# Side-chain changes in a minibinder against an IrrE N-terminal-like protein

The surface that the binder covers is a stretch of helix and loop on an IrrE N-terminal-like domain-containing protein from Nocardiaceae. It mixes aromatic and other nonpolar side chains with several arginines and a glutamate. The binder is a helical miniprotein of 63 residues.

Target sequence: MAKSSKWHPWRYIRDHHPHLRVHFVDPAEGSAGHVTRRGIEIDKTCNQAERRSTLTHELTHYERGPVPDHPYFGPREERVVERLTARQLIELDHLVDALLWTRGRVNDDTAEELWVDLEVLETRIQHLTPRERDYVEREITRRQP

Starting binder sequence: MSELEKLLQKMADEAIASGDPEKIMAFIEAFWQIPVKKVSDDFAIRVFKAAYKKYEEEKRKAQ

Co-folded model of the target and the binder:
């Protein structure tokens, strides 16, 4: 069975934003990543999966542009970015495969199969569209003996 | 889109079309008083970005 490979933000940046720089820096209080005028900064202590997730999150902020730091708009933008990031990190067919492996459980094992943390996985599931949810349910039913 | 979001979109469009930075900022200030759950995040961010971009353009012209 041939599956598509997981999406990689590094290839995407190379191909679509060749001048965007990524720097690995000492941990900043409360943040694993940051968009600056000089590029994207990632906490140097992140492991490979955390780097993929964090870089994807910061890239999403970068492409969407700045929103003023504001108690109403800031949290809203962050929720949108989290939703979009989870969609980018977890393709729908990969989600189906992971759920079949874990017999429908949404837990750390499911998240590990997808190379994400549990929070990202939960975000992806919370924001399935009705069409996506129907597809996932149909595929799980079809593939179960 | 909800009926509230349709009304807010129309108000935003009118403020932006006015080209008056004071009217645009008045809309933005009224807009962020709306309770969080009344409008979607995608809608709120899109409307805010459009209005704020126009506000800054018109303020720059006044300098």
């Amino acid at each position: 069975m041939a599956k598509s490979s997981k999406w990689h933000p590094w290839r995407y940046i190379r191909d679509h934003h060749p001048h965007l720089r990524v720097h690995f820096v000492d941990p900043a209080e409360g943040s694993a990543g940051h968009v600056t005028r000089r590029g994207i900064e990632i906490d140097k202590t992140c492991n490979q999966a955390e780097r993929r997730s964090t870089l994807t999150h910061e890239l999403t902020h970068y492409e969407r542009g700045p929103v003023p730091d504001h108690p109403y708009f800031g949290p809203r933008e962050e929720r949108v970015v989290e939703r979009l990031t989870a969609r980018q990190l977890i393709e729908l067919d990969h989600l189906v495969d992971a759920l079949l492996w874990t017999r429908g459980r949404v837990n750390d094992d499911t998240a590990e199969e997808l190379w994400v943390d549990l929070e990202v996985l939960e975000t992806r599931i919370q924001h399935l569209t009705p069409r996506e949810r129907d597809y996932v349910e149909r595929e799980i039913t079809r593939r179960q003996p | 889109m909800s009926e509230l979001e349709k009304l807010l979109q129309k108000m935003a469009d009118e403020a932006i079309a006015s080209g008056d930075p004071e009217k645009i900022m008045a809309f933005i200030e009224a807009f962020w008083q709306i309770p969080v759950k009344k409008v979607s995040d995608d809608f709120a961010i899109r409307v805010f970005k459009a209005a704020y971009k126009k506000y800054e353009e018109e303020k720059r012209k006044a300098q």

On the target, Val67, Pro68 and His70 lie in a loop, while Arg64, Tyr72, Phe73, Arg76, Glu77, Arg79, Val80 and Arg83 lie in helices. Every structure and outcome here is a computed prediction, unconfirmed by experiment. Each variant is made from the running best, initially the starting design, and compared with it.

## Asp41 to Glu

Binder Asp41, in helix 3, becomes the longer glutamate. The starting design cannot be placed reliably on the target, so its residues have no assignable partners. The change is likely a setback for predicted binding. The variant's placement is also uncertain, and no contact explains why extending the same charge does harm.

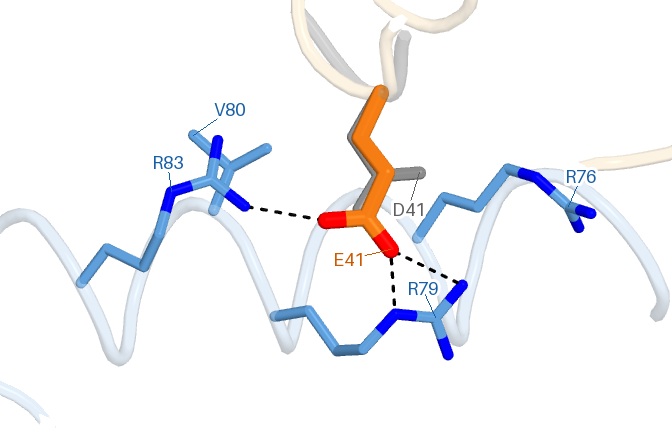
Asp41 to Glu, with the old side chain in gray, the new one in orange, and target Arg76, Arg79, Val80 and Arg83 in blue. Each close-up shows one of several predicted models, with close polar atoms joined by dashes; a bond that most other predictions lack is treated as absent in the text.

## Asp41 to Thr and Tyr52 to Phe

These changes remove a negative charge and a phenolic hydroxyl from binder helix 3. The model predicts that the pair weakens the interface. No dependable arrangement emerges, and the two effects cannot be separated.

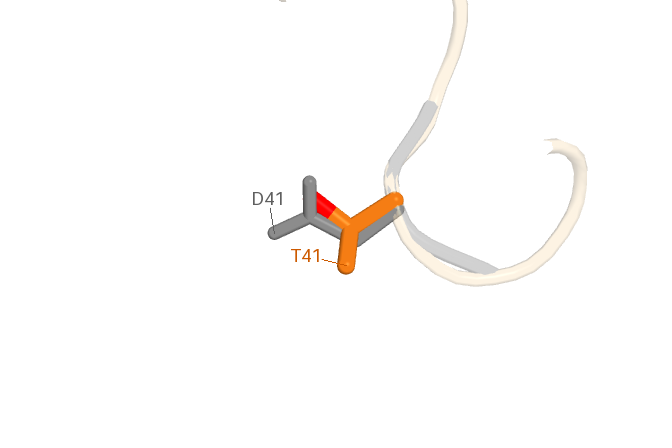
Asp41 to Thr, with no target residue near enough to be drawn.

## Phe48 to Thr

Binder Phe48, in helix 3, trades its aromatic ring for a small polar side chain. Benchmarked against the running best, the variant ranks lower for predicted binding. Its contacts are unresolved, but lost nonpolar surface or threonine's modest helix propensity could be responsible.

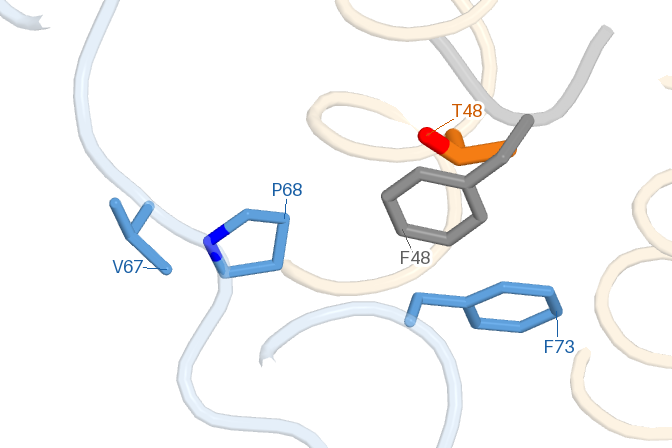
Phe48 to Thr, shown with target Val67, Pro68 and Phe73.

## Phe48 to Leu and Tyr52 to Met

Two aromatic residues a turn apart on binder helix 3 give way to nonpolar side chains without rings. In the simulated complex, the variant is predicted to bind less favorably than the running best. Its position remains unclear, leaving the loss without a structural explanation.

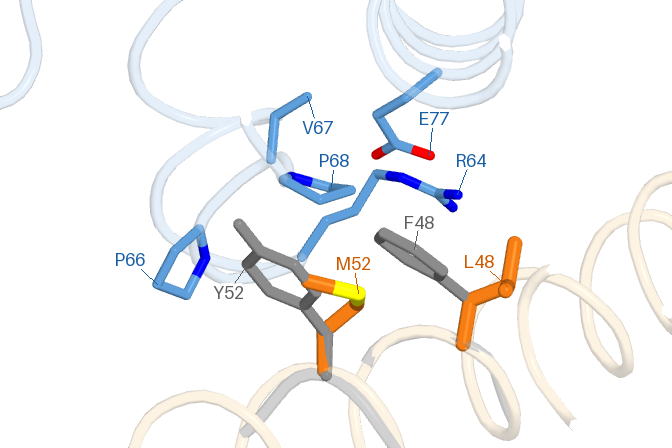
Phe48 to Leu and Tyr52 to Met, shown with target Arg64, Pro66, Val67, Pro68 and Glu77.

## Val39 to Tyr and Phe48 to Leu

Binder Val39, in the loop before helix 3, gains a ring while Phe48 loses one. The combination is likely a step backward in modelled binding. There are no trustworthy contacts to interpret. Leu48 has now appeared in two losing variants, though never alone.

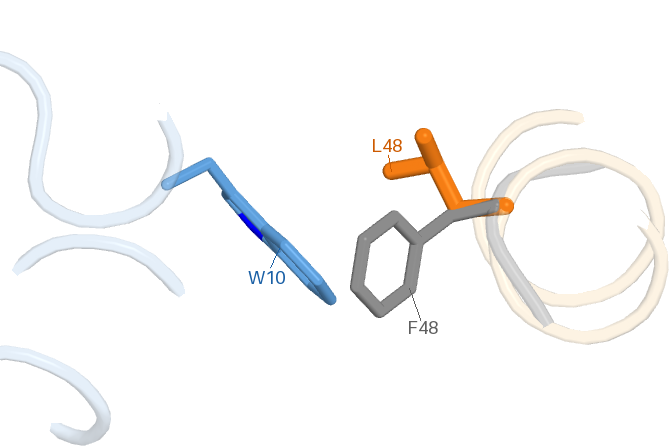
Phe48 to Leu, shown with target Trp10.

## Ala44 to Met

The methyl group of binder Ala44, in helix 3, becomes a long, flexible side chain. According to the model, this is expected to weaken the interface. Crowding is a possible cause, but the complex is too uncertain to show it.

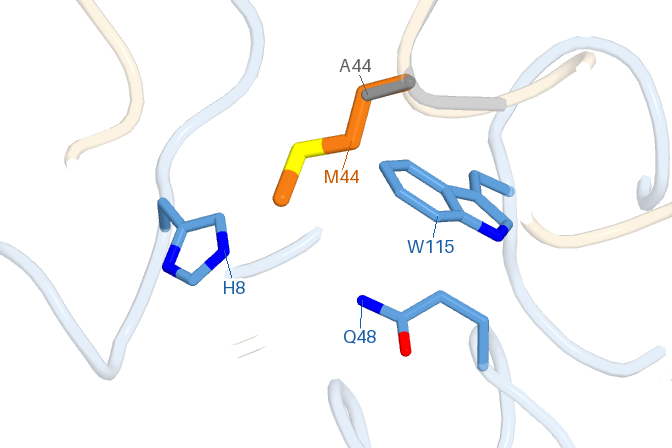
Ala44 to Met, shown with target His8, Gln48 and Trp115.

## Lys49 to Gln

Binder Lys49, in helix 3, exchanges its positive charge for a neutral amide. Set against the running best, the variant ranks lower for predicted binding. The charge may be useful, although neither design docks clearly enough to reveal a partner.

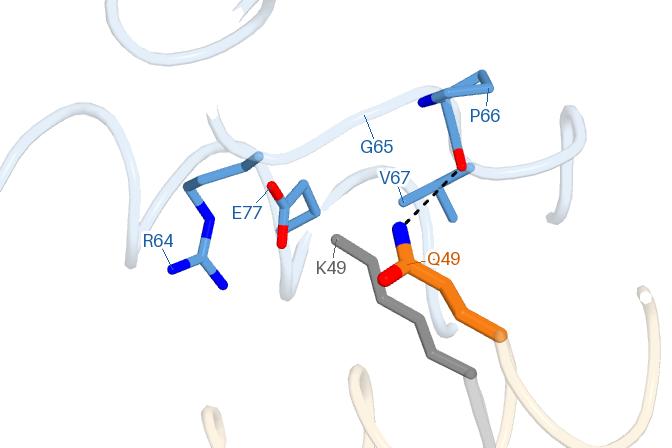
Lys49 to Gln, shown with target Arg64, Gly65, Pro66, Val67 and Glu77.

## Ile34 to Val

The running best is still the starting design. Its Ile34, in the loop after helix 2 and without known contacts, is shortened by one carbon. In simulations of the complex, the variant is predicted to bind far more favorably than the running best.

The binder now takes a well-defined position, with a backbone hydrogen bond between Val34 and target Tyr72. Isoleucine has the same backbone groups, so the benefit is probably indirect: the smaller side chain may let the loop settle against the target. This variant becomes the running best.

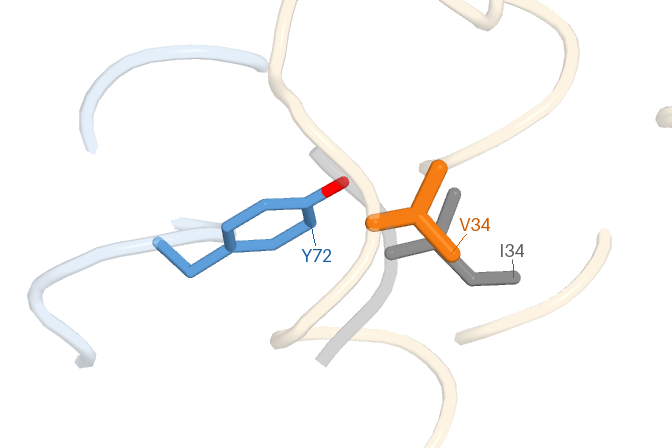
Ile34 to Val, shown with target Tyr72.

## Asp42 to Glu and Tyr52 to Arg

In binder helix 3, Asp42 forms a salt bridge with target Arg83, and Tyr52 rests against target Pro68. Changing them to glutamate and arginine is likely a major setback for predicted binding. The binder loses its defined position. Aromatic rings stack well on proline, and salt bridges depend on reach, so either change could be at fault.

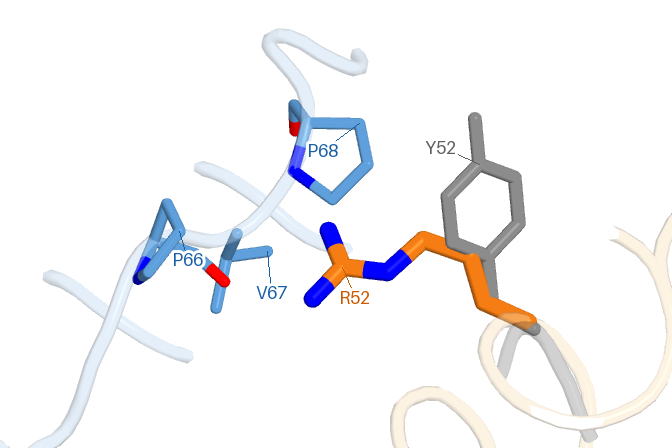
Tyr52 to Arg, shown with target Pro66, Val67 and Pro68.

## Lys6 to Arg and Val39 to Thr

Binder Lys6, in helix 1, has no lasting contact with the target, while loop residue Val39 makes a backbone hydrogen bond to target Arg76. The model predicts that arginine at 6 and threonine at 39 together strengthen the interface.

Thr39 keeps the backbone bond and adds a hydrogen bond to the same target arginine, whereas binder Arg6 finds no steady partner. Threonine resembles valine in shape but offers a hydroxyl suited to a guanidinium neighbor. That makes it the more plausible contributor, though neither change is tested alone. Both are carried forward.

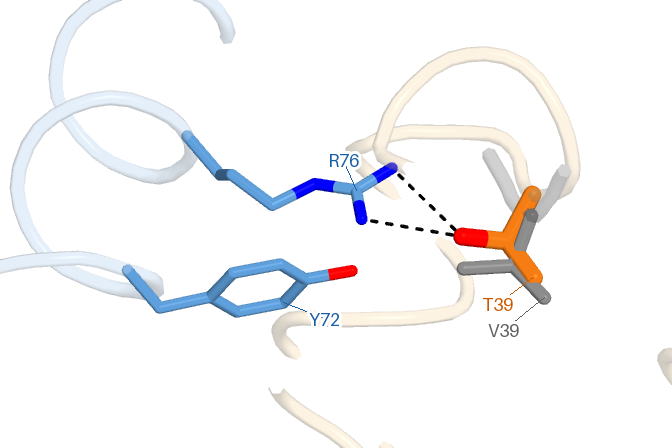
Val39 to Thr, shown with target Tyr72 and Arg76.

## Ile45 to Val

Binder Ile45, in helix 3, nestles against target Phe73, Arg76 and Glu77. Compared with the running best, the valine variant ranks far lower for predicted binding. It no longer docks reliably. The trimming that helps at position 34 probably leaves a gap here, and valine is also less favorable in a helix.

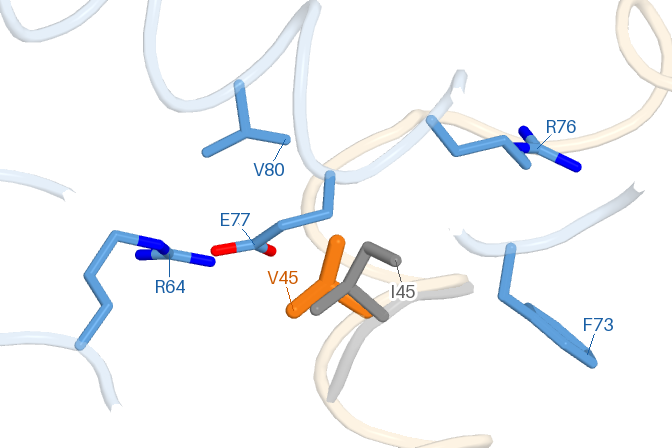
Ile45 to Val, shown with target Arg64, Phe73, Arg76, Glu77 and Val80.

## Phe48 to Trp

Binder Phe48 covers a nonpolar patch formed by target Val67, Pro68 and Phe73. Judging from the simulated complex, the tryptophan variant is expected to bind much less favorably than the running best. Its placement becomes doubtful, perhaps because the larger ring does not fit. Together with the earlier loss for threonine, this suggests a site matched to phenylalanine's size and shape.

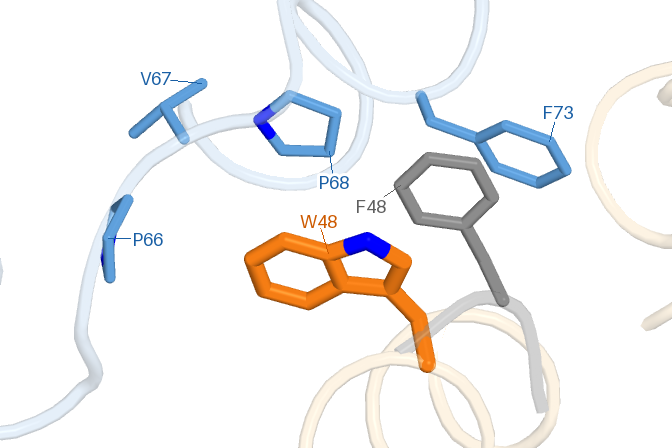
Phe48 to Trp, shown with target Pro66, Val67, Pro68 and Phe73.

## Phe31 to Leu

Binder Phe31, in helix 2, lies against target Tyr72 and Phe73. Changing it to leucine is likely an improvement in predicted binding.

Leu31 still touches target Phe73 and now makes a backbone hydrogen bond to Tyr72. Binder Ile28, a turn away, also comes into contact with target Phe73. The smaller side chain may let helix 2 sit closer while keeping the contact nonpolar. Leu31 joins Arg6, Val34 and Thr39 in the running best.

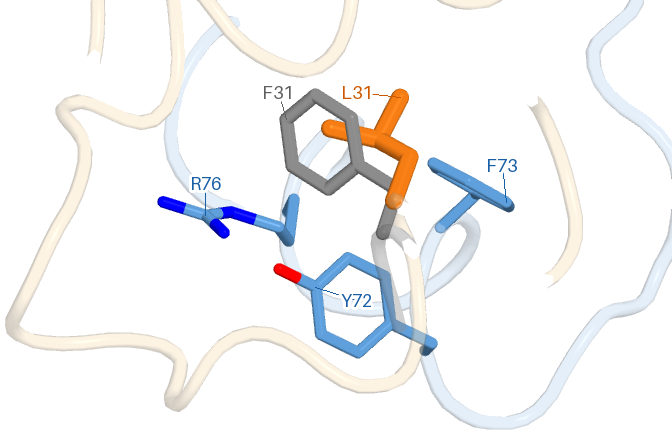
Phe31 to Leu, shown with target Tyr72, Phe73 and Arg76.

## Asp42 to Leu and Phe48 to Val

Binder Asp42 pairs with target Arg83, and binder Phe48 meets target Val67, Pro68 and Phe73. The model predicts that substituting leucine and valine greatly weakens the interface. No clear binding arrangement survives. Leucine cannot form the salt bridge and valine can cover little of the patch, so both may contribute.

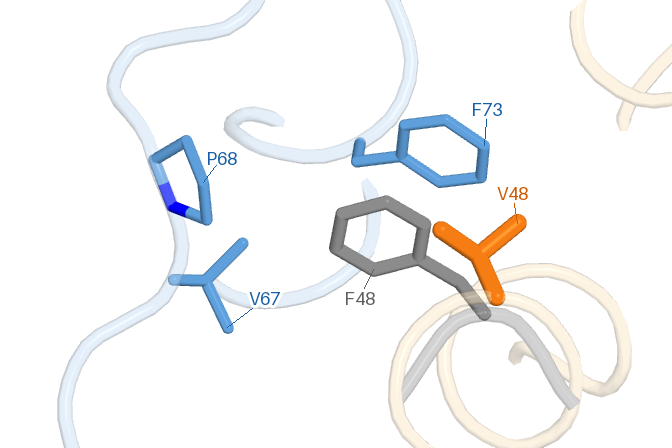
Phe48 to Val, shown with target Val67, Pro68 and Phe73.

## Pro35 to Ile

Pro35, in the binder loop, only grazes target Tyr72. Benchmarked against the running best, the isoleucine variant ranks far lower for predicted binding. The complex becomes poorly defined, which so slight a contact does not explain. Proline restricts backbone rotation and may hold the neighboring loop residues in position for their hydrogen bonds.

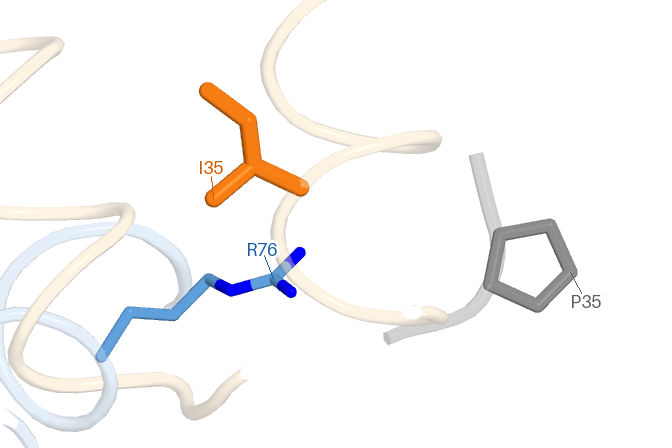
Pro35 to Ile, shown with target Arg76.

## Ser40 to His and Ala44 to Val

Both binder residues meet target Arg76: Ser40 through a backbone hydrogen bond from the loop, and Ala44 through close packing from helix 3. In simulations, the variant with histidine and valine is predicted to bind far less favorably than the running best. Its contacts cannot be assigned. Either larger side chain could crowd the arginine, a reading consistent with the earlier loss for Ala44 to Met.

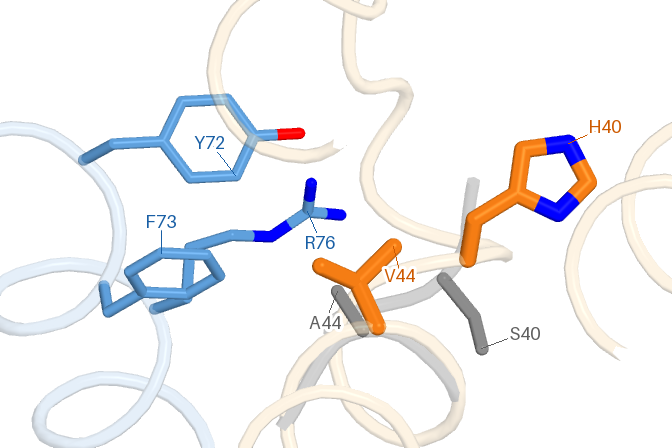
Ser40 to His and Ala44 to Val, shown with target Tyr72, Phe73 and Arg76.

## Val36 to Asp and Ile45 to Asn

Val36, in the binder loop, leans on target Tyr72 and makes a backbone hydrogen bond to Arg76. Binder Ile45 touches target Phe73, Arg76 and Glu77. Introducing aspartate and asparagine is likely a severe setback for modelled binding. The binder has no settled position. Burying polar groups without partners is costly, and either change may incur that penalty.

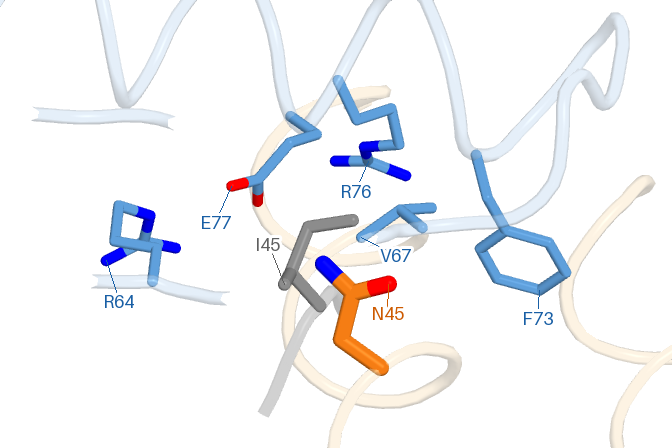
Ile45 to Asn, shown with target Arg64, Val67, Phe73, Arg76 and Glu77.

## Leu31 to Arg

Binder Leu31 contacts target Phe73 and makes a backbone hydrogen bond to Tyr72. The model predicts that arginine here sharply weakens the interface. The variant cannot be placed with confidence. A long, charged side chain probably suits this aromatic surface less well than leucine or phenylalanine, and the target's arginines may repel it.

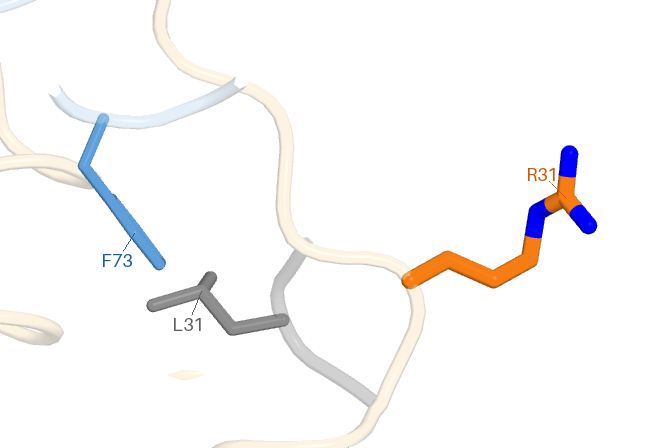
Leu31 to Arg, shown with target Phe73.

## The design with Arg6, Leu31, Val34 and Thr39

The best design in the series combines Lys6 to Arg, Phe31 to Leu, Ile34 to Val and Val39 to Thr. It ranks far above the start for predicted binding, and its interface is modelled with confidence.

Final binder sequence: MSELERLLQKMADEAIASGDPEKIMAFIEALWQVPVKKTSDDFAIRVFKAAYKKYEEEKRKAQ

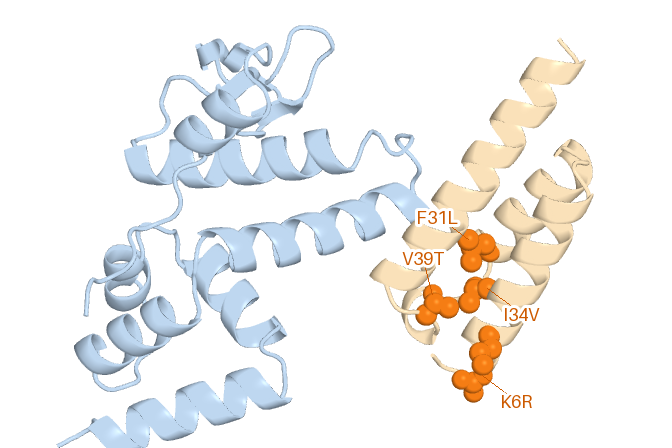
The whole final complex, with the target in pale blue, the binder in pale orange and the side chains that differ from the start as orange spheres.

## What the target wants from a binder

Over target Tyr72 and Phe73, the predictions favor nonpolar side chains of closely matched size, supplied by binder Ile28, Leu31, Trp32, Val36 and Ile45. Trp32 also reaches target His70, although neither it nor Ile28 is varied. Binder Phe48 and Tyr52 extend this cover onto the target loop around Pro68. Arginine at 31, valine at 45, and threonine or tryptophan at 48 are each disfavored.

Around target Arg76, the predictions favor a compact binder loop, with backbone hydrogen bonds from Val36, Thr39 and Ser40. Val34 and Pro35 appear to support its shape, the hydroxyl of Thr39 plausibly helps, and nearby position 44 seems best kept small.

The charged part of the site is met by opposite charges. In the final model, binder Asp41 forms salt bridges with target Arg76 and Arg79, and binder Asp42 with target Arg83. Binder Lys49 pairs with target Glu77 and hydrogen-bonds to the backbone of target Arg64, despite that residue's like charge. Glutamate at 41 and glutamine at 49 are disfavored in the starting design, while position 42 is changed only in combination. Overall, the predictions favor keeping these charges, preserving the loop proline, and avoiding both added bulk beside target Arg76 and polar groups against the target's aromatic rings.